The target is a serine/threonine protein kinase, possibly just one domain of it.

Target sequence: MEYELIGEGRHSKVFRDGKRAIKVEKLKGVAQKEARWLRILNKHGIGPKLLEVGKNYVVYEFVEGEYFEDILREGKLTWELLEKCLRKAFLMDKLGINKEEFHRPLKHIIVKKGKPRLIDFERCKEGKPKNLSQFISFLLKGKVNEEMKRALREYKREVNEKNFQKVLSLLKLHDIAKG

Starting minibinder: DDSENAKKTLKFFLEDPELYKSLSPRAKMAFIGFLLKMMANGKFTEEDRKELAKRFGKPFEEVEKAYKEKKAKQ

Predicted structure:
Amino acid sequence: MEYELIGEGRHSKVFRDGKRAIKVEKLKGVAQKEARWLRILNKHGIGPKLLEVGKNYVVYEFVEGEYFEDILREGKLTWELLEKCLRKAFLMDKLGINKEEFHRPLKHIIVKKGKPRLIDFERCKEGKPKNLSQFISFLLKGKVNEEMKRALREYKREVNEKNFQKVLSLLKLHDIAKG
Amino acid sequence: DDSENAKKTLKFFLEDPELYKSLSPRAKMAFIGFLLKMMANGKFTEEDRKELAKRFGKPFEEVEKAYKEKKAKQ
Repeated sequence: MEYELIGEGRHSKVFRDGKRAIKVEKLKGVAQKEARWLRILNKHGIGPKLLEVGKNYVVYEFVEGEYFEDILREGKLTWELLEKCLRKAFLMDKLGINKEEFHRPLKHIIVKKGKPRLIDFERCKEGKPKNLSQFISFLLKGKVNEEMKRALREYKREVNEKNFQKVLSLLKLHDIAKG
Repeated sequence: DDSENAKKTLKFFLEDPELYKSLSPRAKMAFIGFLLKMMANGKFTEEDRKELAKRFGKPFEEVEKAYKEKKAKQ
């Protein structure tokens, strides 16, 4: 058997057991909260499949692939891949669920064969749409011009395909991805 | 560094005995399997092994037995 420590935080450890990930959560209620979010998000094709939850642990599908961090560091970010990532943020905004981590996505997006998967949902909360705007801010290193700010305000007022496409078209004027 | 990760992970569970008790058998085995992998790589002393066996009981013994049986087939 090949057991591996694949992640850790101040109050958590994540182990791989074959095709499963087992996340141990020290703080009261955190495992239950993450499982609740995964159940909701899994219905929309978001996140690793939830398999089991206990008092201090969550078991879910192990997500294979490269971290977004490695994709960026190795210069492999294409517009095709980036748009898929942005659409994940857009979908969560339509659901009214904020991940609260899109301003630092480096280890929360895993990519395999050009397909991104989101992980880590313990910080999720309902609220006004923030996922796309946080991600745009990350991608532009906090230097968001006035035209993009106006587009993001309109997008937040009405989260729909038209307003998402406007944000995407403005983003494509920047040299942040290939192709 | 695997040795530091193993010791930090051990400390994580030793600080909170109720945490380990709250884990399913599968979760206990995943944690213990990681530790035994580090011991096989020479990251733990025999004294460490004795303490781990005492602390984690039957799940430790079961994983250790399975590990030895796998080695014997090689």

No binder here was made or tested, so all structures and binding effects are predictions.

The first variant carried N5R in binder helix 1, where the asparagine had packed against target L5. Its predicted affinity for the target increased. The arginine still lay against L5, but also hydrogen-bonded to its backbone and formed a salt bridge with target E8. A longer, positively charged side chain probably suited this strand because it could reach the acid without giving up the packing. N5R became the baseline.

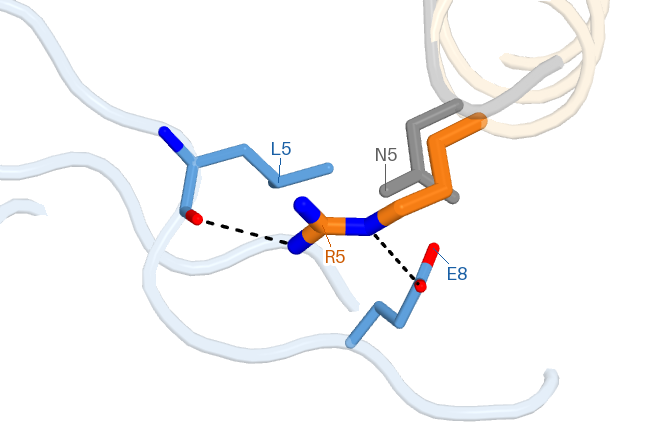
N5R beside target L5 and E8, with the old side chain gray, the new one orange and target residues blue. Here and below, any dashes link polar atoms that lie close in one sampled model; the text follows the consensus of the predictions, so the two can differ.

Next came F12Y with F31M. Binder F12, in helix 1, had rested against target H11, S12, K13 and K26, and F31, in helix 3, against target F15. For this binder, the pair was predicted to hinder binding severely. Y12 added hydrogen bonds to the backbone of target H11, V24 and K26, and M31 still touched F15, although binder L19 lost target K26. Giving up an aromatic partner for F15 or burying a hydroxyl may have cost more than the new bonds returned, but neither substitution was tried alone.

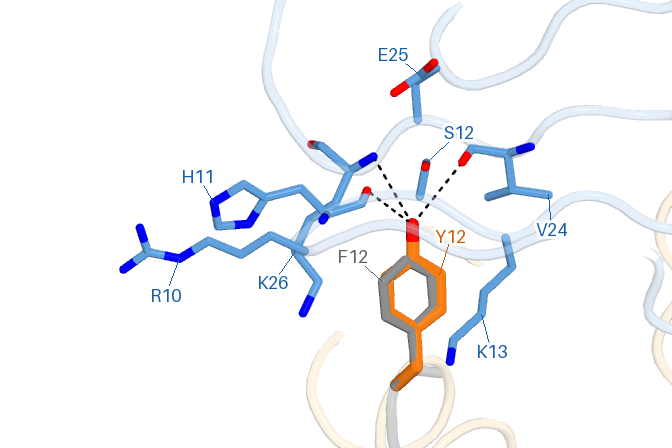
F12Y among target H11, S12, K13, V24 and K26.

L23F was combined with F31I. Binder L23 sat in the loop between helices 2 and 3, touching target V24 and Y57, while F31 lay on target F15. Relative to the baseline, these made a much poorer predicted binder. F23 also reached target N56 and I31 stayed on F15, while binder S24 traded its packing on Y57 for a hydrogen bond to target E52. The bulkier ring may have shifted the loop, or isoleucine may have covered F15 less well.

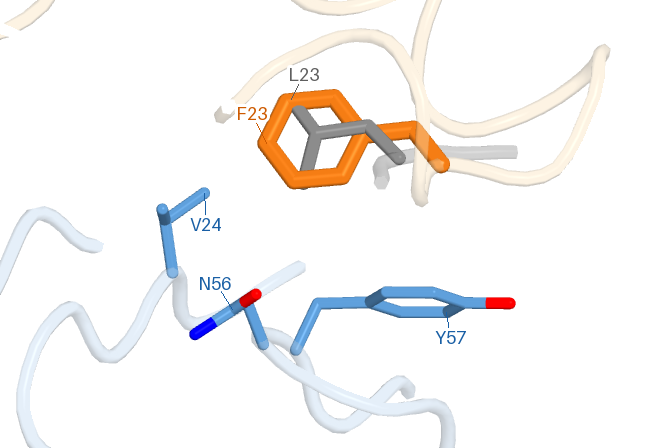
L23F with target V24, N56 and Y57.

Another variant combined L19Y, L23V and R26Q. Binder L19, in helix 2, had touched target V24, K26 and N56, and L23 had shared V24. R26, in helix 3, had formed a salt bridge with target D17 while lying against the like-charged R20. Together, the changes sharply decreased computed affinity. No reliable pose emerged, so the new contacts were unknown. Reshaping both leucines while removing a charge pair plausibly disturbed too much at once.

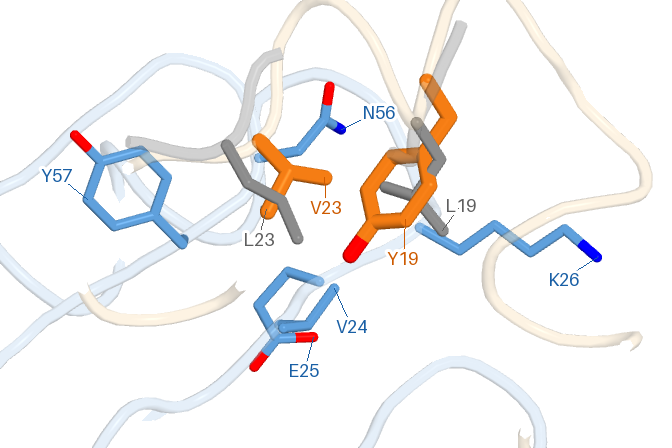
L19Y and L23V laid onto the earlier design's pose, near target V24, K26, N56 and Y57.

L23I changed only the loop leucine that lay against target V24 and Y57. It amounted to a predicted downgrade to binding. Isoleucine kept both partners and added target N56, so lost contacts did not explain it. Since the phenylalanine and valine variants had also fallen short, this spot probably preferred leucine's particular shape to hydrophobic bulk in general.

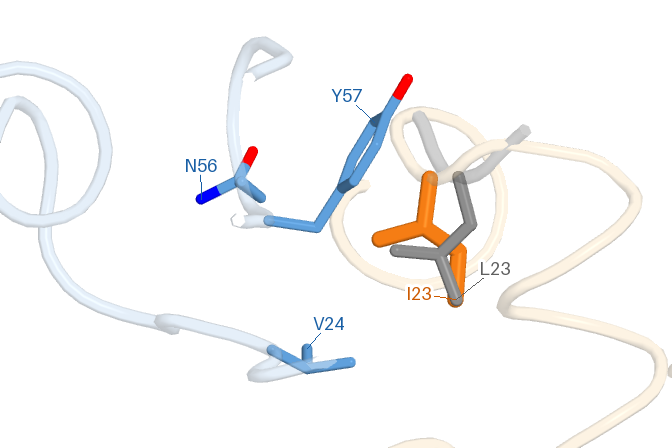
L23I with target V24, N56 and Y57.

F31M returned alongside K70E, replacing the ring on target F15 and a helix 5 lysine that had only grazed target M1. This binder was expected to stick far worse than the baseline. M31 remained on F15, and E70 had no lasting target contact. Every variant replacing F31 had now dropped steeply, suggesting that ring-on-ring packing mattered, though each had carried a second substitution.

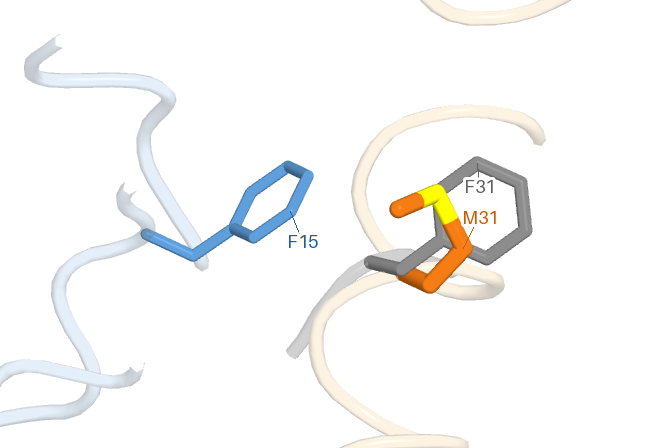
F31M against target F15.

G33F, E61K and K70Y went in together. Binder G33, in helix 3, had brushed target Y3. In helix 5, E61 had no steady partner on the target and K70 had skimmed M1. The variant's modelled affinity decreased. F33 packed on Y3, as did binder M29, while K61 stayed unengaged and Y70 hardly touched M1. Binder T9 lost target F15, so extra bulk near Y3 may have nudged helix 1 out of place.

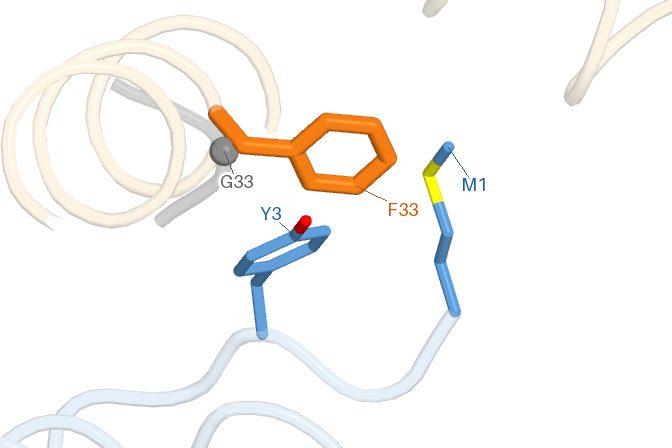
G33F near target M1 and Y3.

A27K, F34K and K37Q all fell in helix 3. Binder A27 had been in faint contact with target I22, F34 had covered target L5 and F15, and K37 had hydrogen-bonded to the backbone of target Y3. The trio was predicted to hinder binding heavily, and no trustworthy pose was found. Placing lysines against hydrophobic side chains was a likely cause, since burying a charge is costly, but losing the K37 bond could also have contributed.

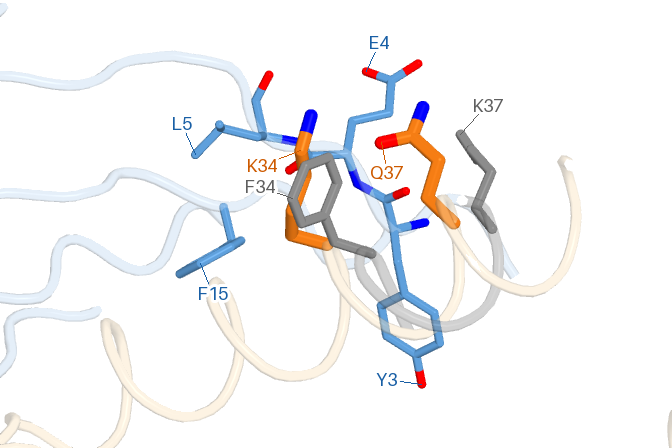
F34K and K37Q laid onto the earlier design's pose, near target Y3, E4, L5 and F15.

F34Y was paired with M38A, again in helix 3. F34 had lain across target L5 and F15, while M38 had no steady target contact. Compared with the baseline, this was a better binder in the prediction. Y34 kept both partners and extended to target E4, while A38 stayed off the target. Tyrosine presumably preserved the aromatic packing and offered a polar tip to the patch's acidic edge, though M38A might have helped indirectly. Both joined N5R in the baseline.

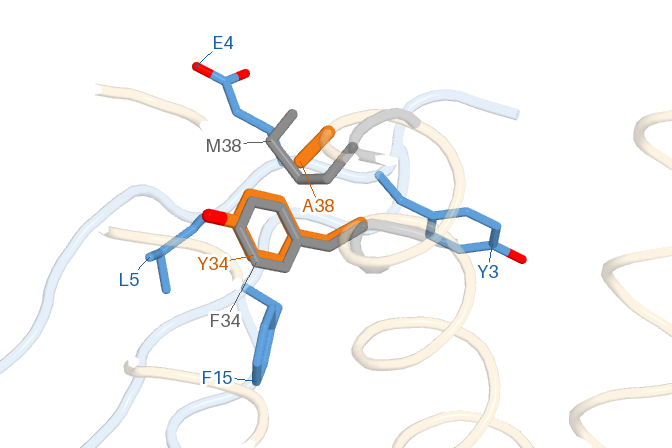
F34Y and M38A near target Y3, E4, L5 and F15.

F56L altered a helix 4 residue that made no regular contact with the target. The change decreased the binder's predicted affinity. L56 did not engage the target either, but binder S22 lost its packing on target N56 and binder A30 settled onto target F15. The phenylalanine may have supported the binder's own fold, with the smaller leucine letting the binding face shift.

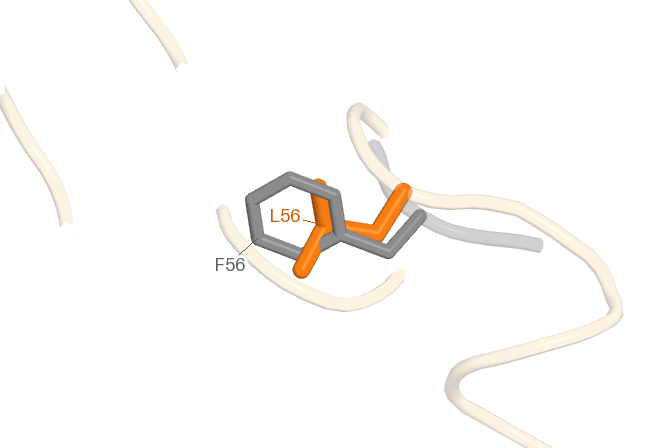
F56L, with no target residue close enough to draw.

F56L was then tried with P59S and V63A in helix 5. Of the old residues, only V63 had reached the target, just grazing M1. The set was a computed downgrade to binding. None of the new residues held a target contact, although binder M29 and Y67 gained target Y3, and A30 gained F15. F56L had already lost on its own and could have accounted for this result.

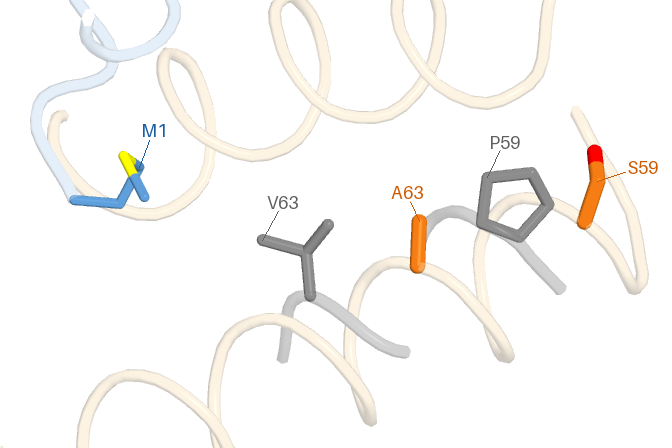
V63A and P59S, with target M1.

The following variant carried R5N, A6N and Y34F. Binder R5 had engaged target L5 and E8, its neighbor A6 had no stable target contact, and Y34 had touched target E4, L5 and F15. It was expected to hold the target much less well than the baseline. N5 only brushed L5 and E8, F34 no longer reached E4, and binder F31 slipped off F15. Undoing the earlier gains was the likely reason, although N6, which stayed off the target, may also have weakened helix 1, as asparagine is a poorer helix former than alanine.

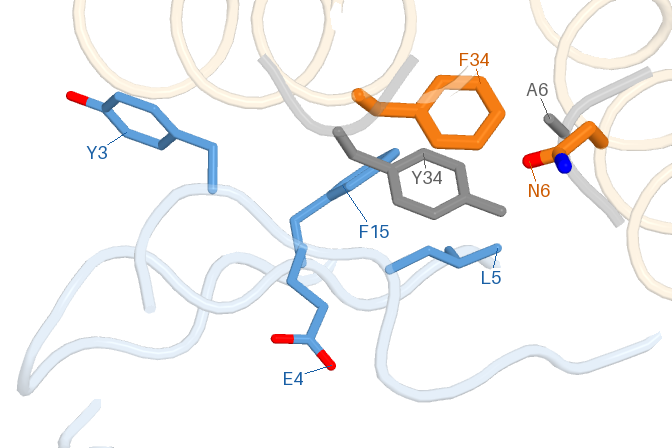
Y34F and A6N, with target Y3, E4, L5 and F15.

K11E, in helix 1, was combined with F56L. Neither original residue had been in steady contact with the target. Predicted affinity decreased. The replacements made no contacts either, so the interface offered no explanation, and the presence of F56L left the effect of the charge reversal unclear.

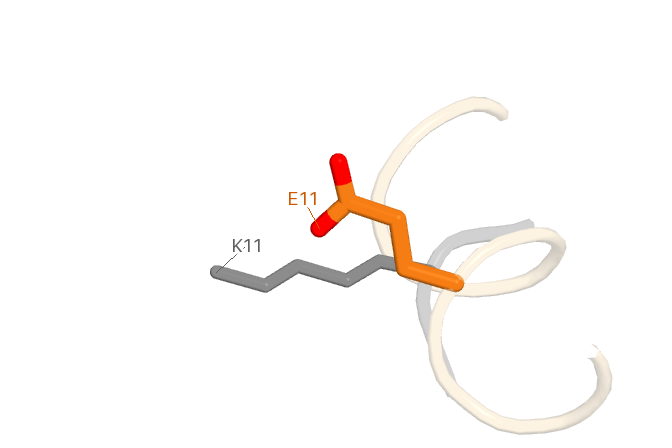
K11E, with no target residue within drawing range.

K11E and P59S were also tried with M39Q in helix 3, again at positions without lasting target contacts. For this binder, the combination was predicted to help binding. The new residues stayed off the target, but binder M29 and Y67 came to rest on target Y3, and A30 moved from Y3 to F15. The benefit was probably indirect, through surface charge or helix positioning. Similar shifts had appeared in the F56L, P59S and V63A variant, so they were not a full explanation, and no single substitution could be credited. All three entered the baseline.

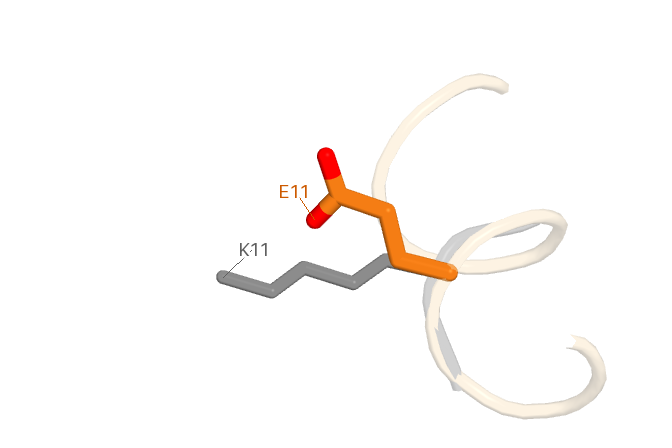
K11E, with no target residue near enough to show.

Q74I replaced the binder's C-terminal glutamine, which had packed against target M1. It made a poorer predicted binder than the baseline. I74 had no steady contact, binder M29 and Y67 left target Y3, and K70 lost its hydrogen bond to Y3. Binder A30 regained Y3 and T9 picked up target K13, apparently without compensating. The glutamine may have helped hold the end of helix 5 against the target's N-terminus.

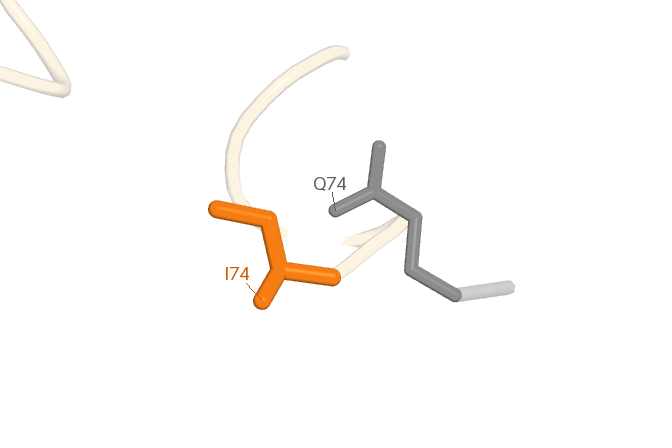
Q74I, with the old binder laid onto the new pose and no target residue close enough to draw.

The best design therefore carried N5R, K11E, F34Y, M38A, M39Q and P59S. It had a confidently modelled interface and was predicted to bind far better than the start.

Final sequence: DDSERAKKTLEFFLEDPELYKSLSPRAKMAFIGYLLKAQANGKFTEEDRKELAKRFGKSFEEVEKAYKEKKAKQ

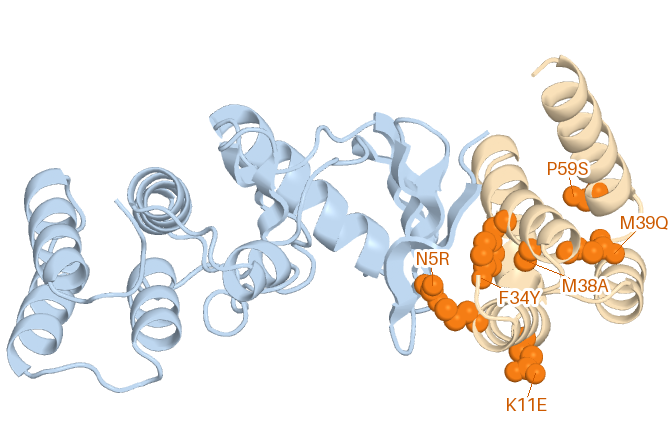
The whole final complex, with the target pale blue, the binder pale orange and side chains that differ from the start as orange spheres.

Against this target, the predictions favored hydrophobic cover for its strands. Binder T9, F13, A30, F31 and Y34 surrounded target F15, with aromatic rings apparently preferred at 31 and 34. Leucines at 19 and 23 covered target V24, and F12 lay in the site around target H11 to K13. At the edges, arginine at binder position 5 suited target L5 and E8. The best design also paired its E15 with target K26 and its R26 with target D17 and E52, while M29, Y67, K70 and Q74 held the region around target Y3 and M1.

The predictions argued against replacing L23 or Q74 with isoleucine and against shrinking F56, even though it lay off the interface. With less certainty, because those changes came in groups, they also disfavored a nonaromatic residue at 31, tyrosine at 12, and lysines facing the target's hydrophobic patch.